The target, a C1q domain-containing protein from Helicoidea: MLLTAVISLGLLSLVHGQCALKTVAFTAALSHSQTVDNNQVVVYDNTITNHGLGYDNKTGIFTAPAEGFFLFHLHLLKTKNQEAWLELFHNDDLIVSAYAQNSTQFDAAGNSVILWVMAGDRVDIRAHRLSGLFGKPDELYTTFSGHYVGAKS

The starting design, a 65-residue minibinder: DEEEEEDIELLIELGIEVLEQESGSASITVIYSNDGYSITVRATKTKDKDGNVTYTVEVTLKKKN

Structure prediction before any mutation:
């Protein structure tokens, strides 16, 4: 009951903010399996959505076209016989991580974050150390996405 | 102040909604910061083999100099 009331208030605010929001949203995926080494940016080359043109599928970097709170999602499927350790960076600050341990099987991990981003700020995914990431054009397992959710009042 | 409290509450509500939408185990971090302080809320949903769901919420307040 209390949780439902809190959720309802949040949904109402989102609908209200949506009517006033700039459309900034991206989703990108890997078209092929890749190995990404220490401190290299994961370049999600398959752009599914890129409203506001903040994501660059040649560099893997999201550059925020507007200031505000953004929601980012990071999902990975690791390749067999490798680990995957991905880190979401805001500029040069580590924010959240996703880790799947080395094993003989595919395995998944992910994380999400809401944080304040200034216009021109970078958000990108980097490997903490050698990571094996599964990718295939029509199997969208390893993804990076984000969208604008609101401003400070 | 009251507007900041409302903003923080709405962001936490959004974070909980994101976490509830995930079908399995998941986590989300909500970060609010201003000149005086930073609040980090880390919420984790854990689903065990029996289908039991546990939510863990950790709140960290860091006062800035």
């Amino acid at each position: 009951m209390l949780l439902t009331a809190v959720i309802s208030l949040g949904l109402l605010s989102l609908v209200h903010g949506q009517c006033a929001l700039k459309t900034v949203a991206f989703t990108a995926a890997l078209s092929h399996s890749q190995t990404v080494d220490n401190n290299q940016v994961v370049v999600y080359d398959n752009t599914i959505t890129n409203h506001g043109l903040g994501y660059d599928n040649k560099t893997g970097i999201f550059t925020a076209p507007a200031e505000g709170f953004f929601l980012f999602h990071l999902h990975l499927l690791k390749t067999k016989n490798q680990e995957a350790w991905l880190e979401l960076f805001h500029n040069d600050d580590l924010i959240v991580s996703a880790y799947a341990q080395n094993s003989t099987q595919f395995d998944a991990a992910g994380n999400s974050v809401i944080l304040w981003v200034m216009a021109g700020d970078r958000v990108d995914i980097r490997a903490h150390r050698l990571s094996g990431l599964f990718g295939k054009p029509d199997e969208l397992y390893t993804t990076f996405s984000g969208h604008y959710v609101g401003a400070k009042s | 102040d009251e507007e900041e409290e409302e903003d923080i509450e709405l962001l936490i509500e959004l974070g909980i909604e994101v976490l509830e939408q995930e079908s399995g185990s998941a986590s989300i971090t909500v970060i609010y910061s201003n000149d005086g302080y930073s609040i980090t809320v880390r919420a984790t949903k854990t689903k065990d083999k029996d289908g039991n769901v546990t939510y863990t919420v950790e709140v960290t307040l860091k006062k800035k100099n």

The site was a largely hydrophobic patch on the target's strands, around Phe69, Leu71, Ser112 to Trp116 and Val149, bordered by Lys152 and Ser153 in a loop. The binder's first strand paired with target Ser112 and Ile114 through backbone hydrogen bonds, and its helix lay alongside. Every structure and outcome here was computed, not measured. Each candidate was compared with the reference, the best design up to that point.

The first candidate changed glycine 15 to phenylalanine, glutamate 22 to asparagine and isoleucine 31 to methionine. One would expect it to bind far more weakly than the reference. Gly15 and Glu22 had only grazed target Ile114 and His75, respectively, while Ile31 had rested on target Val113. No reliable pose emerged, and the three effects could not be separated.

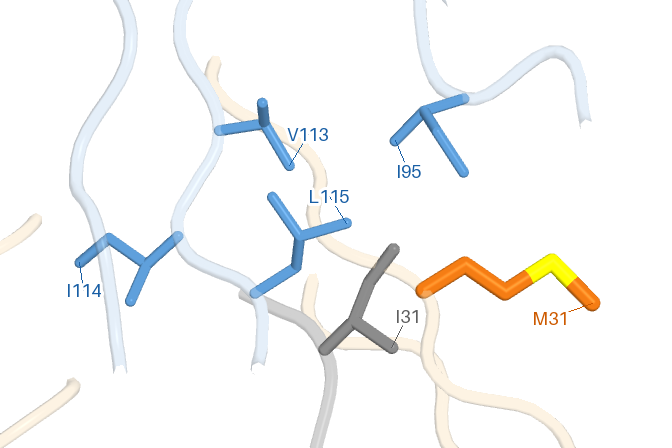
Isoleucine 31 to methionine, superposed near target Ile95, Val113, Ile114 and Leu115, with the old side chain gray, the new one orange and target residues blue. The close-ups each come from a single predicted structure, whose polar contacts are dashed; the text counts only contacts that most of the models share.

For tyrosine 32 to glutamine, predicted affinity fell steeply, and the model could not place the binder with confidence. The tyrosine had lain against target Phe69 and Lys152. Glutamine probably could not replace the broad face that a ring offers to another ring and to a lysine's aliphatic stem.

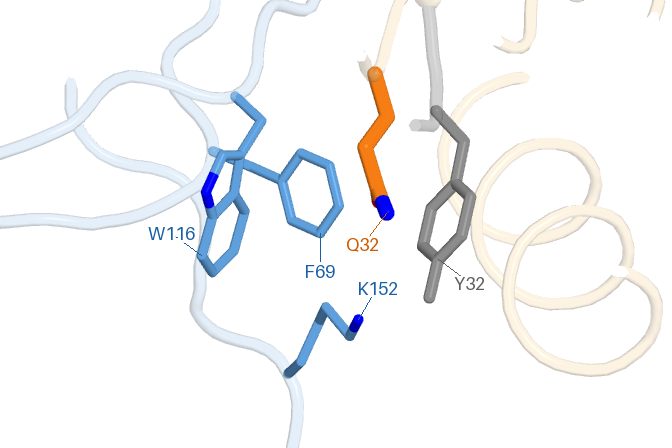
Tyrosine 32 to glutamine, with target Phe69, Trp116 and Lys152.

Once isoleucine 28 to tryptophan and threonine 29 to methionine were introduced, the design became a much weaker binder in prediction. Ile28 had packed against target Ser112 and Ile114, and Thr29 had hydrogen-bonded to the backbone of both. The larger side chains may have disturbed that pairing, though there was no dependable pose to inspect.

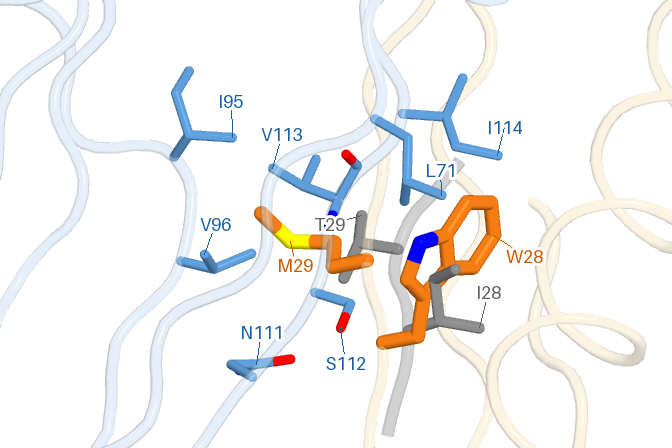
Isoleucine 28 to tryptophan and threonine 29 to methionine, superposed near target Ser112, Val113 and Ile114.

With glutamate 13 to lysine, tyrosine 32 to isoleucine and asparagine 34 to aspartate in place, the binder was predicted to underperform badly, without settling on the target. Of the three original residues, only Tyr32 had made steady contacts, so its lost ring was the natural suspect, although the charge changes may have contributed.

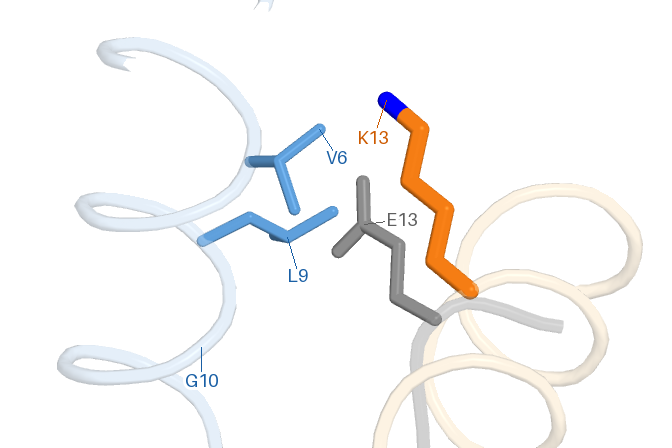
Glutamate 13 to lysine, with target Val6, Leu9 and Gly10.

Leucine 14 to isoleucine, glutamate 20 to aspartate and serine 33 to glutamine gave a candidate expected to bind about as tightly as the reference. In a shifted pose, residue 14 kept target Ile114 but lost Val149, and binder Val18 gained target His73. Residue 20 lost a faint touch on target Leu3, while Gln33 preserved the backbone hydrogen bond to target Lys152. Gains and losses may have cancelled, and the mutations were not kept.

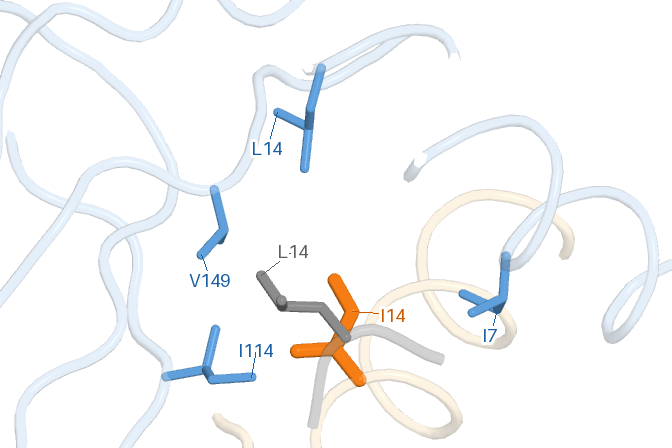
Leucine 14 to isoleucine, with target Ile114 and Val149.

For leucine 11 to isoleucine, glutamate 13 to leucine and glutamate 17 to aspartate, computed affinity dropped sharply, leaving no trustworthy pose. Only Leu11 had been in steady contact, against target Phe69. Isoleucine and aspartate suit a helix less well than the residues they replaced, which may have mattered too.

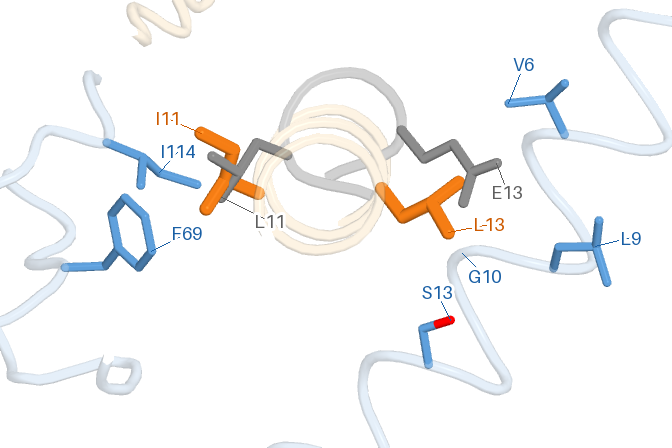
Leucine 11 to isoleucine and glutamate 13 to leucine, with target Val6, Leu9, Phe69 and Ile114.

Glutamate 13 to glutamine, isoleucine 16 to methionine and valine 18 to methionine together made a far weaker predicted binder, with an uncertain placement. Residues 13 and 16 had lacked steady contacts and Val18 had merely brushed target Leu71 and His73, so the contacts explained little.

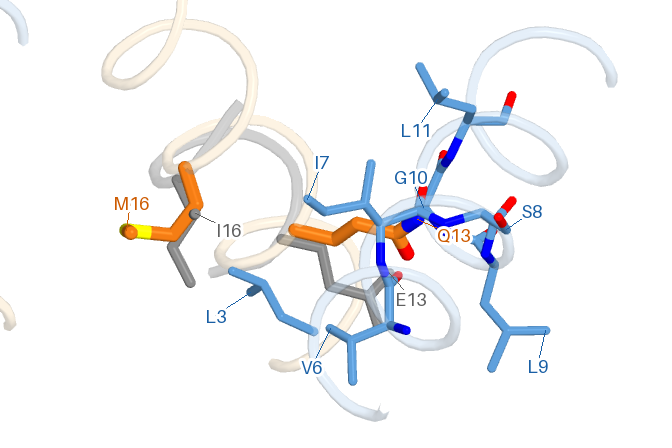
Glutamate 13 to glutamine and isoleucine 16 to methionine, superposed near target Leu3, Val6 and Ile7.

With isoleucine 31 to phenylalanine alone, the modelled binder fell far short of the reference and found no convincing pose. Ile31 had packed on target Val113 while its backbone paired with Ile114. Hydrophobicity was evidently not enough, and the compact, branched shape of isoleucine probably counted.

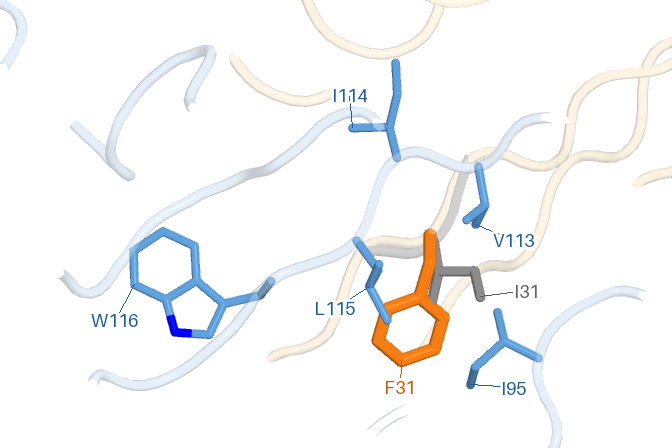
Isoleucine 31 to phenylalanine, superposed near target Val113, Ile114, Leu115 and Trp116.

One would expect the next candidate, threonine 56 to serine with lysine 63 to glutamate, to bind more tightly. Both positions lay on the binder's third strand, without steady target contact before or after. The pose shifted, but no direct interaction accounted for the gain. This became the reference.

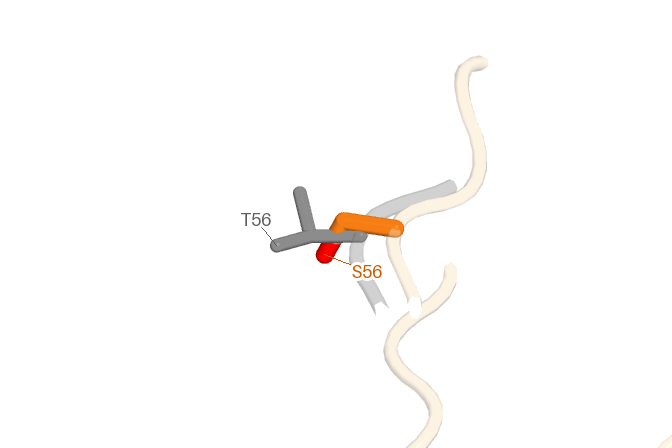
Threonine 56 to serine, with no target residue near enough to draw.

For isoleucine 31 to arginine, predicted affinity was greatly diminished, and no credible pose remained. In the new reference, Ile31's only steady contact was its backbone pairing with target Ile114. A long, charged side chain presumably sat poorly beside this hydrophobic stretch.

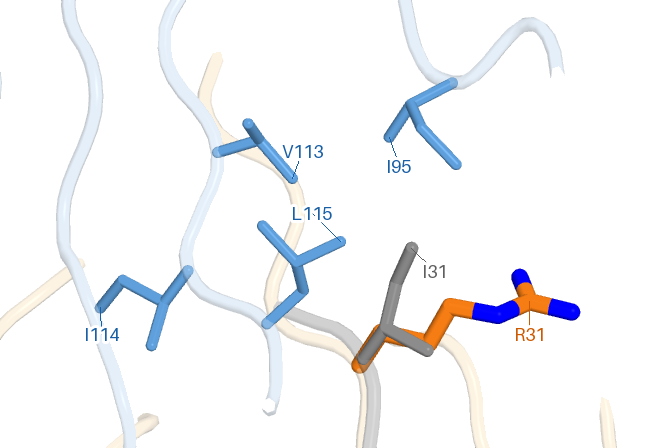
Isoleucine 31 to arginine, superposed near target Ile95, Val113, Ile114 and Leu115.

Once glutamate 3 to lysine and isoleucine 28 to threonine were introduced, predicted binding became much weaker and the pose unreliable. Glu3 had just reached target Ser153, and Ile28 had covered target Ser112 and Ile114. Threonine offered less hydrophobic surface, and a lysine may have been repelled by target Lys152; either could have been responsible.

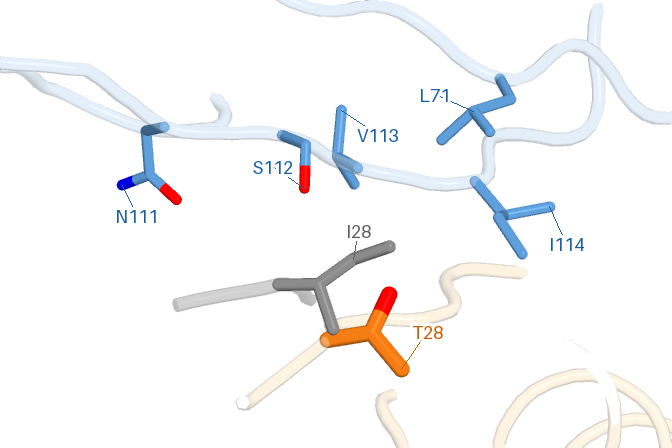
Isoleucine 28 to threonine, with target Leu71, Ser112, Val113 and Ile114.

With threonine 29 to phenylalanine in place, the binder was predicted to underperform the reference. Phe29 kept the backbone bonds to target Ser112 and Ile114 and the packing on Val113, and also reached Val96 and Asn111. The contacts did not explain the loss, since touching more of the target brought no advantage.

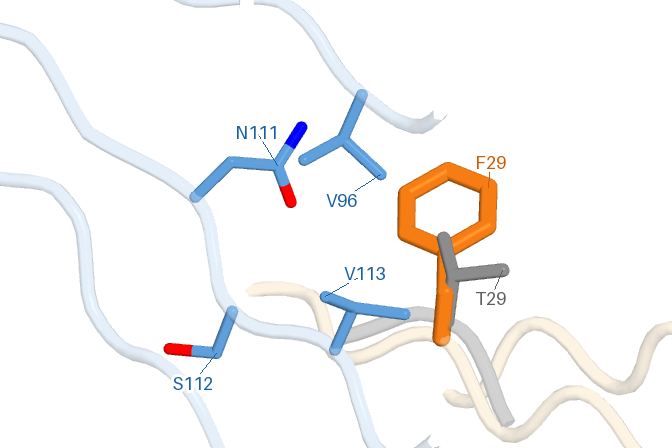
Threonine 29 to phenylalanine, with target Val96, Asn111, Ser112 and Val113.

Aspartate 7 to glutamate with glycine 15 to phenylalanine would be expected to weaken binding greatly. Asp7 had packed against target Lys152 and Ser153 and hydrogen-bonded to the latter, while Gly15 had skimmed target Ile114. Both candidates carrying Phe15 lacked a dependable pose, suggesting little room for a ring, though it was never tried alone.

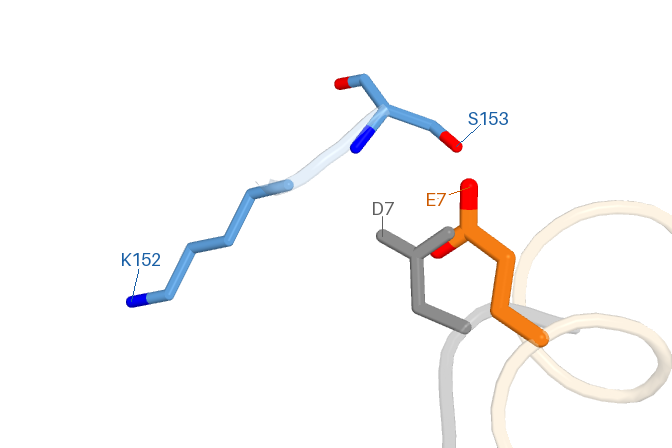
Aspartate 7 to glutamate, superposed near target Lys152 and Ser153.

For isoleucine 31 to histidine with tyrosine 32 to histidine, computed affinity plunged and the binder could not be placed reliably. Ile31 had paired with target Ile114, and Tyr32 had packed on target Phe69 and Lys152. Histidine's small, polar ring was probably a poor substitute at one or both positions.

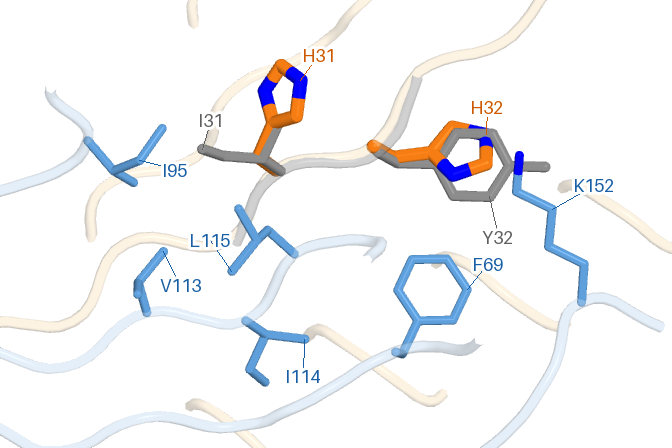
Isoleucine 31 and tyrosine 32 to histidine, superposed near target Phe69, Val113, Ile114 and Lys152.

Once lysine 62 to valine was introduced, the design became a tighter predicted binder and the new reference. Neither residue made steady target contact, but the pose moved. Binder Asp7 gave up target Ser153 for a salt bridge with Lys152, and binder Leu10 settled on target Phe69 and Lys152. Valine favors strands, so it may have acted through the binder's own fold.

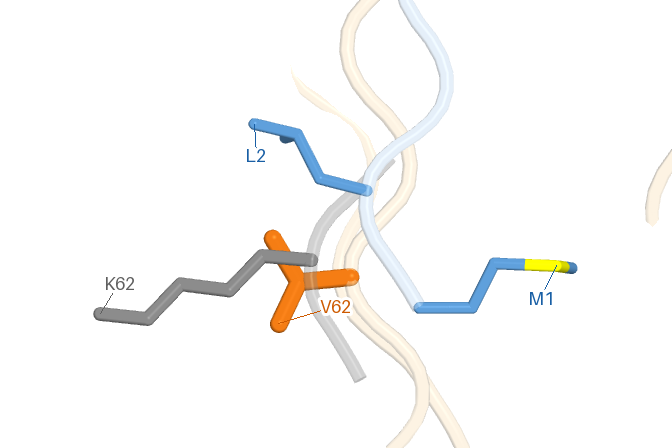
Lysine 62 to valine, superposed near target Met1 and Leu2.

With threonine 29 to leucine in place, the binder was predicted to trail the reference by a wide margin. Thr29 had packed on target Val113 and paired with Ile114. With no firm pose for the mutant, the cause was unclear.

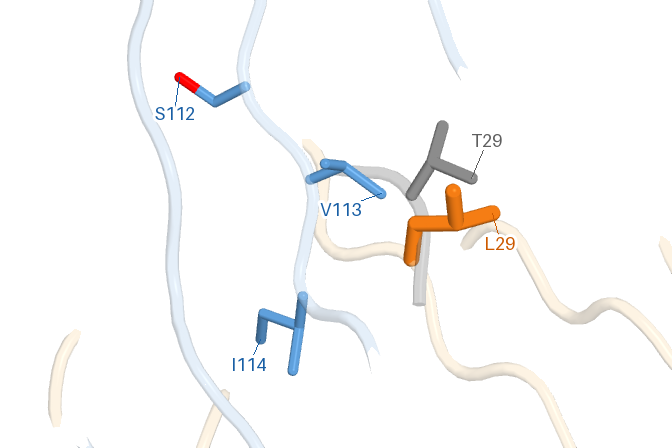
Threonine 29 to leucine, superposed near target Ser112, Val113 and Ile114.

One would expect isoleucine 16 to valine to bind more weakly than the reference. This helix position had no steady target contact in either form, yet the pose shifted. Binder Asp7 returned from its salt bridge to target Ser153, and binder Leu10 left target Phe69 and Lys152. That reversal of the changes seen with Val62 suggested that those contacts were valuable.

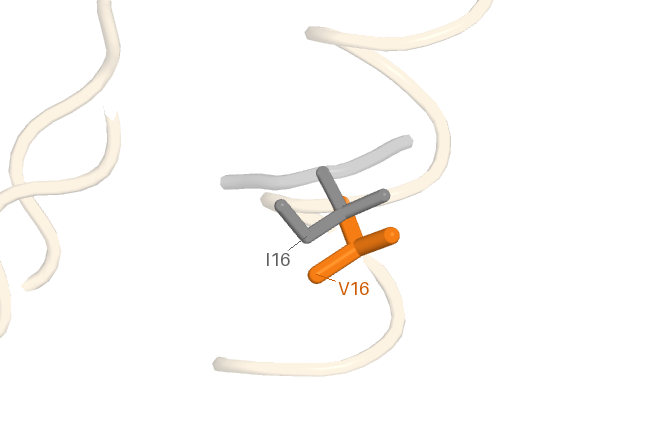
Isoleucine 16 to valine, superposed, with no target residue near enough to draw.

For valine 18 to alanine, threonine 29 to leucine and glutamate 58 to threonine, predicted affinity improved, and all three were kept. Val18 had packed on target Leu71 and Ile114, whereas Ala18 only grazed Ile114. Leu29 retained the backbone pairing with Ile114 but not the packing on Val113, and residue 58 still had no steady contact. Binder Ile28 also lost target Val113, and Tyr32 lost a hydrogen bond to target Lys152. These losses did not explain the gain. Since Leu29 alone had fared so poorly, its effect apparently depended on one or both accompanying mutations.

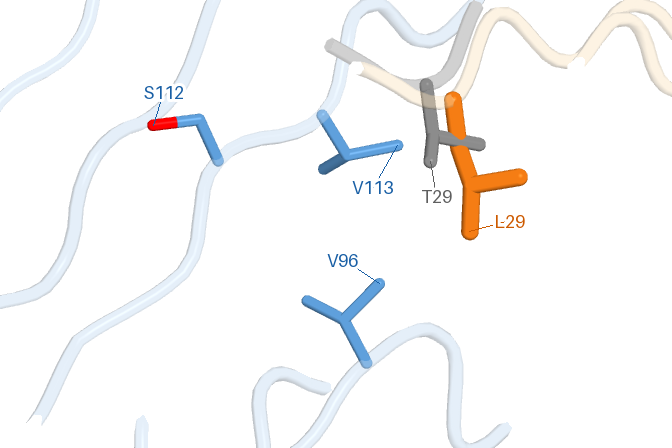
Threonine 29 to leucine, with target Val96, Ser112 and Val113.

That candidate was the best overall, with a confidently modelled interface and far better predicted binding than the start. It carried Ala18, Leu29, Ser56, Thr58, Val62 and Glu63.

The final design: DEEEEEDIELLIELGIEALEQESGSASILVIYSNDGYSITVRATKTKDKDGNVTYSVTVTLVEKN

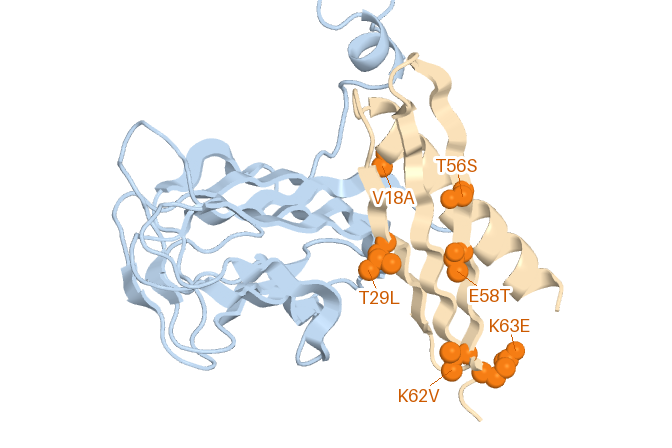
The whole final complex, with the target pale blue, the binder pale orange and the side chains that differ from the start as orange spheres.

For this target, the predictions favor a binder strand that pairs through residues 29 and 31 with the backbone of target Ile114 and Trp116. Branched aliphatic side chains suit it: Ile28 and Val30 against target Ile114, and Ile31 against target Val113 and Leu115. Position 32 appears to need a large aromatic ring, such as tyrosine, against target Phe69, Trp116 and Lys152. From the helix, the favored arrangement puts leucines 10, 11 and 14 over target Phe69, with acidic residues at 3 and 7 forming salt bridges to target Lys152.

The predictions argue against phenylalanine or arginine at 31, losing the ring at 32 and shortening Ile16, and less certainly against bulk at 15 or replacing Ile28. At 29, phenylalanine was unfavorable and leucine was favored only alongside other mutations. Positions away from the interface also deserve attention, since every retained candidate included a mutation on the binder's third strand.